The starting design is an antibody Fv modelled against an HMA domain-containing protein from Alicyclobacillaceae. All structures and binding effects described here are computed predictions rather than measurements.

Target sequence: MAEMTVKVLGMTCDHCKRAVEQALQALPGVSKAQANVAAGLATIEFTKQLSEEAVKVAIEDAGYDWGGKA

Starting design: VH: EVQLVQSGAELKKPGESLKISCKASGYKFKYRWIVWVRQMPGEGLEWMGSIYPGESDTRYSLSFEGRVTFSVDKSTTTAYLQWSSLKVSDSAIYYCARWRFGYSGKENRFPWGQGTLVTVSS VL: DIVMTQSPSSLSASVGDRVTITCRASQSIGDFLNWYQQKPGKAPKVLIYAADFLLSGIPSRFSGSGSGSHFTLTISSLQPEDFATYYCQEGKRFPAGTFGQGTKVEIK

The two are predicted to dock like this:
């Protein structure tokens, strides 16, 4: 089990949190995704190789900006 | 512009194999799920399953697992739906669609292909 | 799998009528429900995502509401071009999920 933490810009509400979490959880190999609105971070647990570009695209599809790895 | 263009209508006999295509353009094909949907004549929409092109990760509905195969060719940005042995009950229109999560988009986020009619009769 | 049940299966209405279609999920799906319109011979078109978010370009007479397991699509003043079949779809199970059986709307 590996973990990645990324910055998510523009995440300000509970709807935002759920949208980000669901987009990340849809990525292959992701077992859990948690967004922290106050910190502007998302933490992703995964069981196989996870592409940063895949994570970036998922965040952007949810409507927010990729802020890089934390 | 995002487009999904499907291959043409097929007339087949029971027992034949078939592979139909869905050519995607206008977006990063590798990083978005392609969804396959069946619509039998006069009936509603059925989710068959989905494929994530980057890893060729597949998710099949219970009704279709073991009955069809999804695949992709990343170099041509094309998704495929395949049967090894067609049945008359496979006669339907088959759609591909691109799926995105979230609801913050400002444009149409769910492009659908035009459908491929498959007719299987003896 | 999540079962999505629509009601009614069909209806007939006049231009100007208010039309309501309901969709029930066999388990809670939060607000992750989409509504589609399909006209004969055409691919489906998304009207509403996330239960109540109207897509750009869709007329404001369409609205969605609900959360959990009970959802509605409302057409406030039915127009001739609204003759179609309407589907709900759960979006909780990635990357897409089960459709309802559809509701055919016929214009008198």
């Amino acid at each position: 089990m590996a973990e990645m933490t990324v910055k998510v810009l523009g995440m300000t509400c509970d709807h935002c949190k759920r949208a980000v979490e669901q987009a990340l959880q849809a990525l292959p190999g992701v077992s859990k995704a948690q967004a922290n609105v106050a910190a502007g971070l998302a933490t992703i647990e995964f069981t196989k190789q996870l592409s940063e570009e895949a994570v970036k695209v998922a965040i952007e599809d949810a409507g927010y900006d990729w802020g890089g790895k934390a | 512009e995002v487009q999904l263009v499907q291959s043409g209508a097929e007339l087949k006999k029971p027992g034949e194999s078939l592979k139909i295509s869905c050519k995607a353009s206008g977006y990063k094909f590798k990083y978005r799920w392609i969804v396959w949907v069946r619509q039998m004549p006069g009936e509603g929409l059925e989710w068959m399953g989905s494929i994530y092109p980057g890893e060729s990760d597949t998710r099949y509905s219970l009704s279709f697992e073991g009955r069809v195969t999804f695949s992709v060719d990343k170099s041509t940005t094309t998704a495929y739906l395949q049967w090894s042995s067609l049945k008359v009950s496979d006669s339907a229109i088959y759609y591909c669609a691109r799926w995105r999560f979230g609801y913050s988009g400002k444009e149409n986020r769910f492009p659908w292909g035009q459908g491929t009619l498959v007719t299987v009769s003896s | 799998d999540i079962v999505m049940t629509q009601s009614p299966s069909s209806l007939s209405a006049s231009v100007g009528d208010r039309v309501t279609i309901t969709c029930r999920a066999s388990q809670s799906i939060g607000d992750f429900l989409n509504w589609y319109q399909q006209k004969p011979g055409k691919a489906p078109k998304v009207l509403i995502y996330a239960a109540d978010f109207l897509l750009s370009g869709i007329p404001s007479r369409f609205s969605g509401s609900g959360s959990g397991s009970h959802f509605t699509l409302t057409i406030s003043s039915l127009q001739p071009e609204d003759f179609a079949t309407y589907y709900c779809q759960e979006g909780k199970r990635f990357p897409a999920g089960t459709f309802g059986q559809g509701t055919k709307v016929e214009i008198k």

H: and L: mark the binder's heavy and light chains, each numbered sequentially; unprefixed residues belong to the target.

The Fv sits across two helical stretches and a loop. Along one helix, H:Y103 meets H15, L:D31 pairs with R18, L:F32 rests on Q22, and H:F101 and L:F94 cover A26. H:W33, H:Y52 and H:D57 surround the loop residue P28. On the other helix, H:Y31 lies over E53, A54 and V57, while H:K28 pairs with E53, and H:R32 and H:R100 with D61. Each variant is compared with the parent sequence, the best design up to that point.

## Variant 1

With H:Y31D+H:R32S, predicted affinity is far lower. The variant has no reliable pose. These CDR-H1 swaps put a carboxylate near E53 and remove a salt bridge to D61, both plausibly costly on an acidic helix.

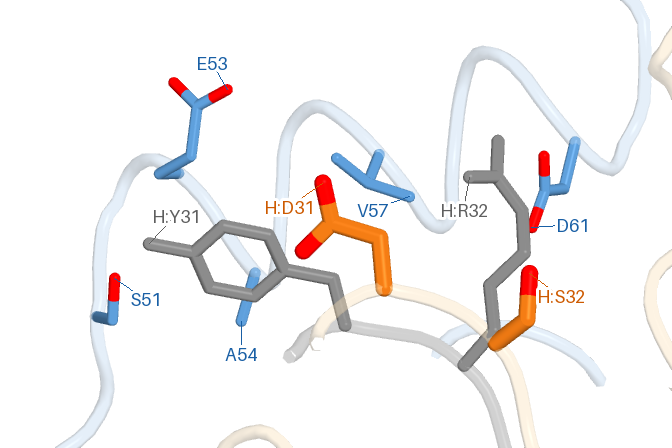
H:Y31D+H:R32S overlaid on the parent's pose near E53, V57 and D61, with old side chains gray, new ones orange and target residues blue. These views use one predicted model apiece and draw its polar contacts as dashes; the text goes by what most predictions agree on, which may be fewer bonds.

## Variant 2

H:Y31E+H:Y103F is inferior by the score. The glutamate keeps contact with E53 and V57 but loses A54, and may be repelled by E53. In CDR-H3, H:F103 leaves H15 and only grazes D61 and A62.

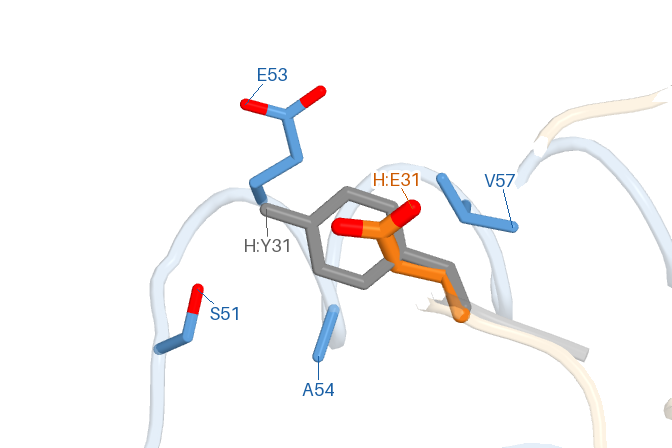
H:Y31E beside S51, E53, A54 and V57.

## Variant 3

H:R100F+H:F101Y leaves predicted affinity about level. H:F100 lies against D61 without arginine's salt bridge, and H:Y101 only brushes its neighbours, including A23. H:R32 packs more closely on D61, perhaps compensating.

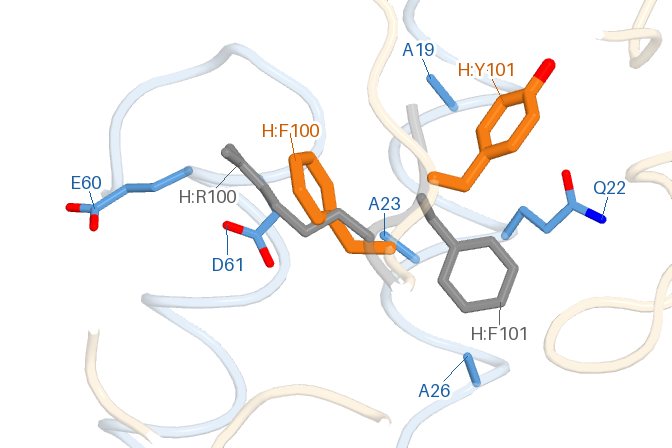
H:R100F+H:F101Y with Q22, A23, A26 and D61.

## Variant 4

The modelled interaction gets much weaker with H:Y31L+H:Y52N. No dependable pose emerges. Two aromatic rings go at once, one from V57 and its neighbours, the other, in CDR-H2, from L27 and P28, so lost packing is a likely cause.

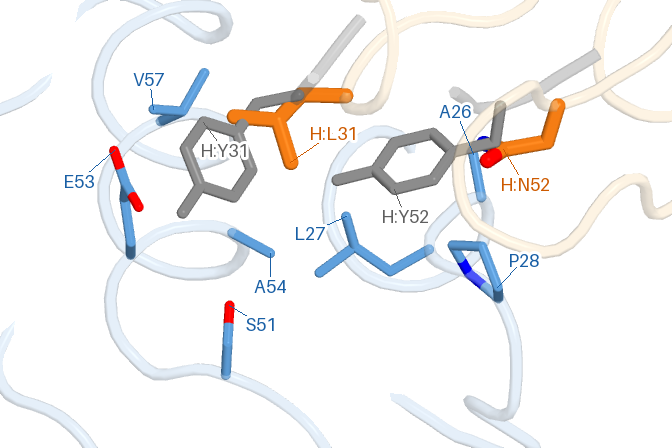
H:Y31L+H:Y52N with L27, P28, E53 and V57.

## Variant 5

H:R59P+H:F101W scores about the same as the parent sequence. Proline gives up only a glancing contact around P28. The bulkier H:W101 trades A23 and A26 for Q22, while H:E55 reaches P28 and H:Y103 leaves H15.

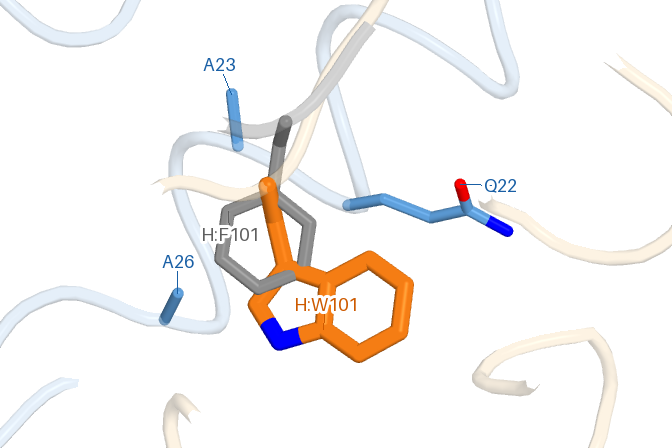
H:F101W near Q22, A23 and A26.

## Variant 6

For H:F101Y+L:D31E, the modelled interaction is essentially unchanged. The longer acid in CDR-L1 preserves the salt bridge to R18. H:Y101 exchanges packing on A23 and A26 for a backbone hydrogen bond with A62, and H:Y103 loses H15.

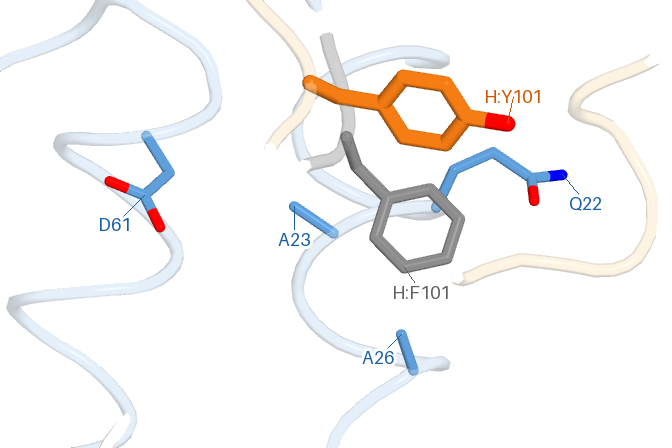
H:F101Y with Q22, A23, A26 and D61.

## Variant 7

Predicted affinity is lower with H:W33L+L:F94M. Tryptophan packs on P28 and hydrogen-bonds to the A26 backbone; leucine has no side-chain donor and scarcely reaches A26. This seems the likelier cost, since L:M94 keeps A26 and adds Q22. The H:D57 salt bridge to K48 also disappears.

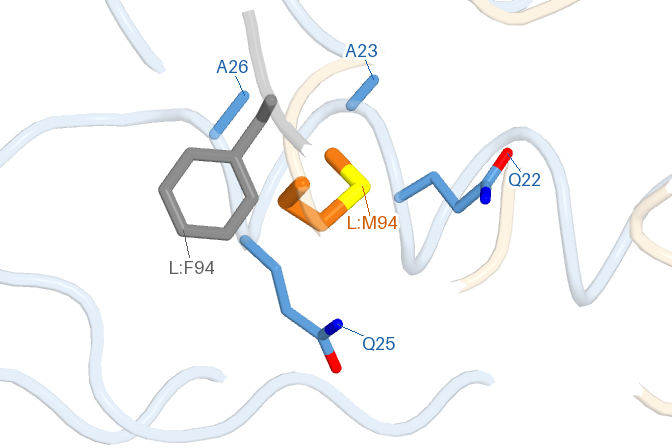
L:F94M beside Q22, A23, Q25 and A26.

## Variant 8

H:Y52E+H:Y103F is far inferior by the score. The model cannot settle on a pose. H:Y103F removes only a hydroxyl, whereas H:Y52E puts a charge where a ring covers the nonpolar L27 and P28, making it the stronger suspect.

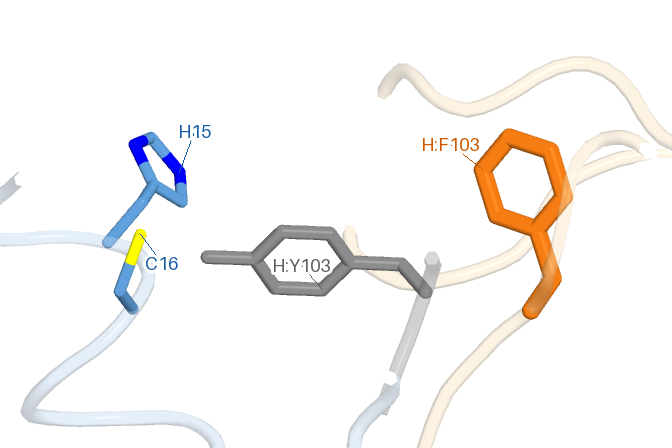
H:Y103F overlaid on the parent's pose near H15 and C16.

## Variant 9

H:Y52I+L:D31R makes the modelled interaction much weaker. Its placement is uncertain. Isoleucine is hydrophobic but lacks a flat face for P28, and arginine would turn the attraction to R18 into repulsion. Either could be responsible.

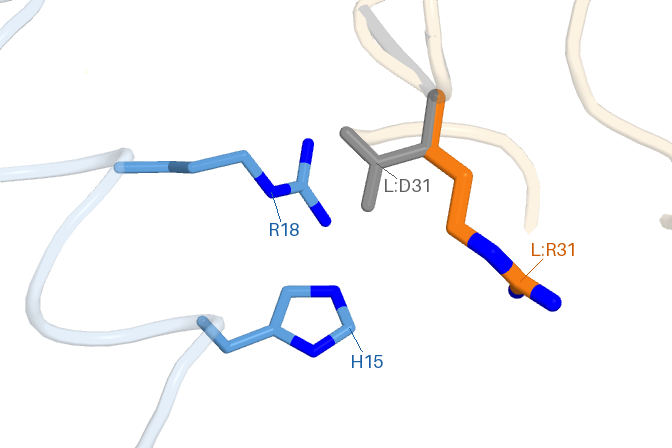
L:D31R overlaid on the parent's pose near H15 and R18.

## Variant 10

H:Y52N+H:R109N has lower predicted affinity. Again the pose is unreliable. H:R109 has no stable target contact to lose, which points toward the missing H:Y52 ring, although an indirect effect on CDR-H3 is possible.

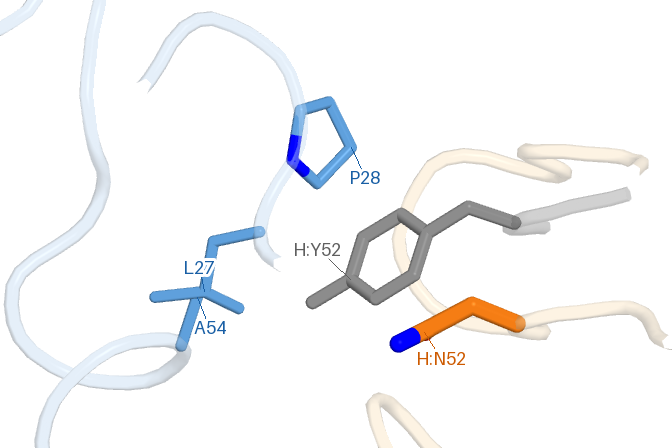
H:Y52N with L27, P28 and A54.

## Variant 11

The score barely moves with H:Y103V+L:F32H. Valine abandons H15 and just skims A62, while histidine replaces packing on Q22 with a hydrogen bond to it. The H15 contact may be dispensable, or the new bond may offset its loss.

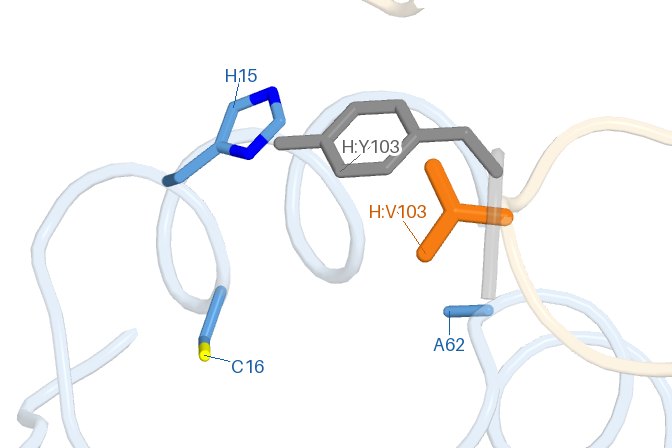
H:Y103V near H15, C16 and A62.

## Variant 12

H:Y31P+H:Y103F holds predicted affinity roughly steady. Proline retains only V57, while H:F103 stays on H15 and adds a backbone hydrogen bond with G63. Variant 2 differs only in having glutamate at H:31, so its decline probably reflects the negative charge more than the missing ring.

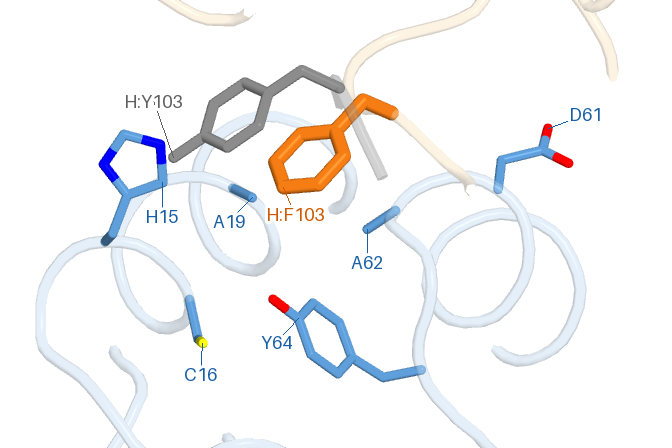
H:Y31P's companion swap H:Y103F with H15, D61, A62 and Y64.

## Variant 13

With H:Y52V+H:D57N, the modelled interaction gets far weaker. No trustworthy pose is found. Valine offers less surface to L27 and P28, and neutral asparagine cannot form the salt bridge to K48. The parent sequence is still the starting design.

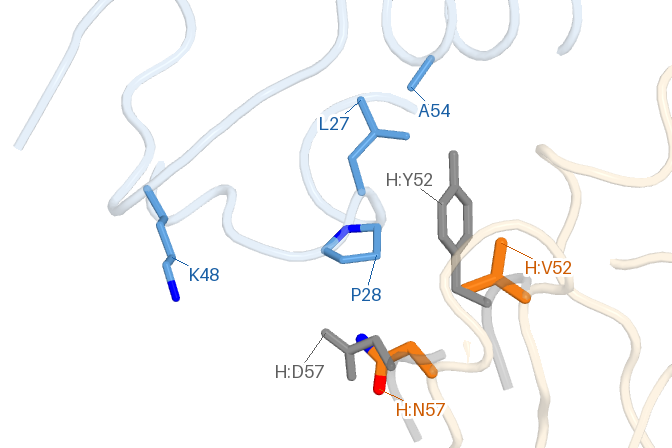
H:Y52V+H:D57N with L27, P28 and K48.

## Variant 14

H:R100N+L:G30Y is superior by the score. The pose shifts. H:N100 gives up the salt bridge to D61, but L:Y30 packs on R18, where glycine offered nothing. L:F32 joins it there, H:R32 packs on D61, and the L:G91 backbone hydrogen-bonds to Q22. These gains apparently outweigh the losses, which include contacts with K48 and H15. Both swaps enter the parent sequence.

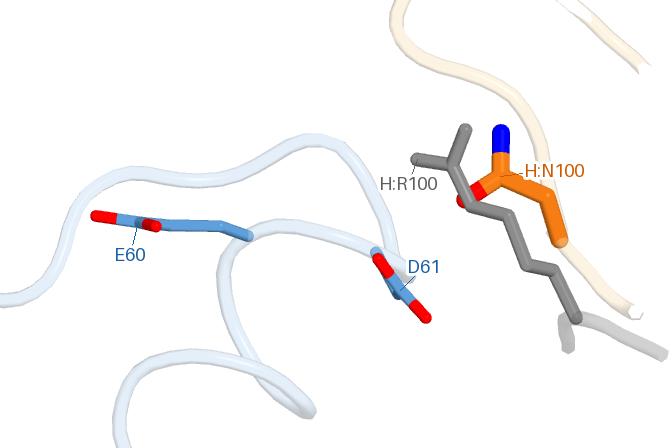
H:R100N beside E60 and D61.

## Variant 15

Predicted affinity is higher with H:R32Y+H:S104R. H:Y32 keeps the packing on V57 and D61, though not the salt bridge. Where serine made no lasting contact, H:R104 reaches G63 and Y64 and hydrogen-bonds to the G63 backbone. This wider footprint may explain the gain, despite a lost bond from the L:K92 backbone to Q22. The pair is carried forward.

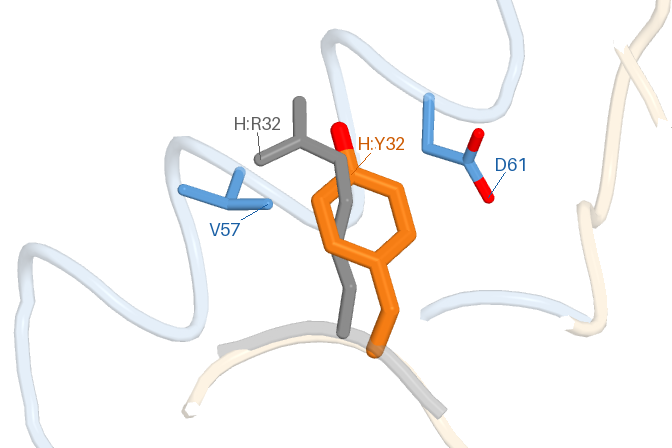
H:R32Y with V57 and D61.

## Variant 16

The modelled interaction gets stronger with H:Y31K+L:F94N. Lysine preserves the packing on E53, A54 and V57 and adds a hydrogen bond to S51; its charge should also suit this acidic patch. L:F94 has no steady contact in this parent, whereas asparagine packs on Q22 and A26 and bonds to the Q22 backbone.

Elsewhere, H:R98 pairs with D61, H:D57 regains K48 and H:W99 meets A26, while H:Y52 loses L27 and H:N100 loses a hydrogen bond to D61. Neither swap can be credited alone, and both join the parent sequence.

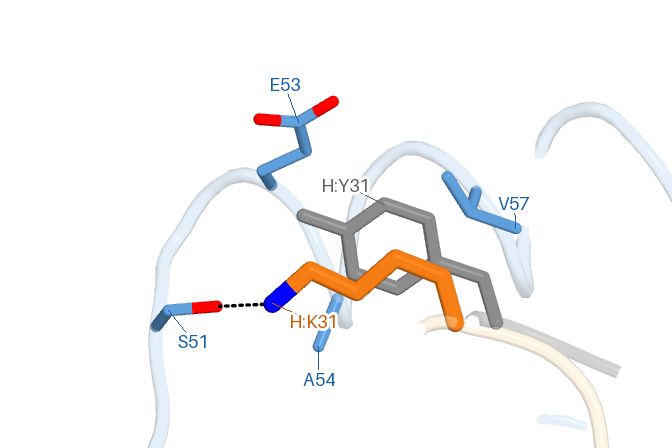
H:Y31K with S51, E53, A54 and V57.

## Variant 17

H:R59L+H:K106S gives much lower predicted affinity. The variant cannot be placed with confidence. H:R59 only brushes A26 and L27, but H:K106 holds D61 through packing, a salt bridge and a hydrogen bond to its backbone. Serine is short and uncharged, so losing this grip is the probable cause.

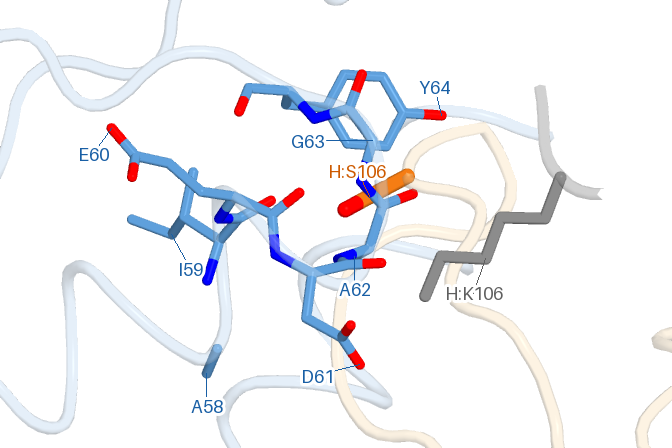
H:K106S overlaid on the parent's pose near E60, D61 and A62.

## Variant 18

By the score, L:L55Q+L:K92F is far inferior. Neither original residue has a steady target contact, and L:F92 only grazes Q22, so local contacts do not explain the result. The effect may be indirect: H:R98 loses its salt bridge to D61, H:K106 its bond to the D61 backbone, and H:W99 its packing on A26.

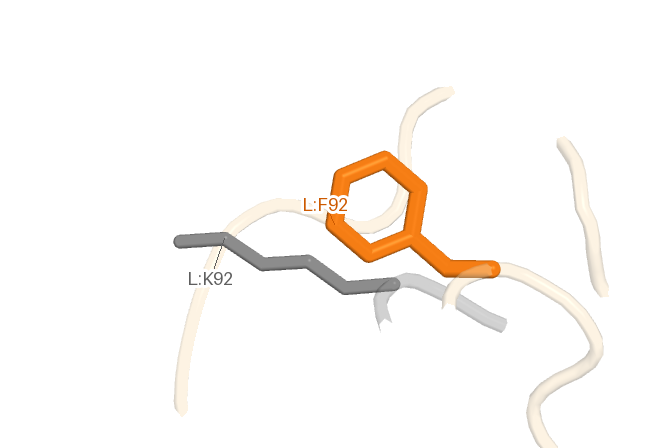
L:K92F, with no target residue close enough to be drawn.

## Final design and target preferences

The best design is variant 16, carrying H:Y31K+H:R32Y+H:R100N+H:S104R+L:G30Y+L:F94N. Its predicted affinity is far higher than the starting design's, and its interface is confidently modelled.

Final design: VH: EVQLVQSGAELKKPGESLKISCKASGYKFKKYWIVWVRQMPGEGLEWMGSIYPGESDTRYSLSFEGRVTFSVDKSTTTAYLQWSSLKVSDSAIYYCARWNFGYRGKENRFPWGQGTLVTVSS VL: DIVMTQSPSSLSASVGDRVTITCRASQSIYDFLNWYQQKPGKAPKVLIYAADFLLSGIPSRFSGSGSGSHFTLTISSLQPEDFATYYCQEGKRNPAGTFGQGTKVEIK

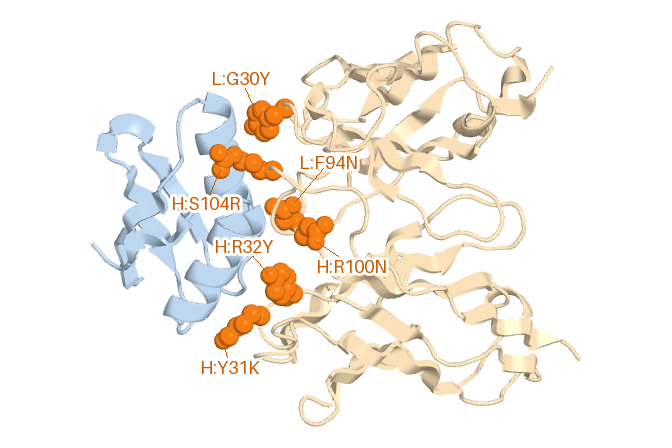
The whole final complex, target pale blue and binder pale orange, with side chains that differ from the start as orange spheres.

The predictions favor positive side chains along the acidic helix: H:K28 and H:K31 near E53, and H:R98 and H:K106 at D61. Which residue supplies the charge can change, since the original arginines at H:32 and H:100 are both replaced. Beyond D61, the long H:R104 extends the interface to G63 and Y64.

Aromatic rings suit the nonpolar surface, with H:W33 and H:Y52 on P28, H:Y32 on V57, and H:W99 and H:F101 on A26. H:101 tolerates other aromatics in the starting background. The modelled interface also has acids at L:31 and H:57 facing R18 and K48, and hydrogen bonds to Q22 from L:N94 and the L:G91 backbone.

Every replacement of H:Y52 tried leaves the pose uncertain, so the predictions most consistently favor keeping it. They also argue against an acid at H:31, a base at L:31, and shrinking H:W33 or H:K106, although each is seen only alongside a second swap. Even positions without direct contact, such as L:55 and L:92, call for caution.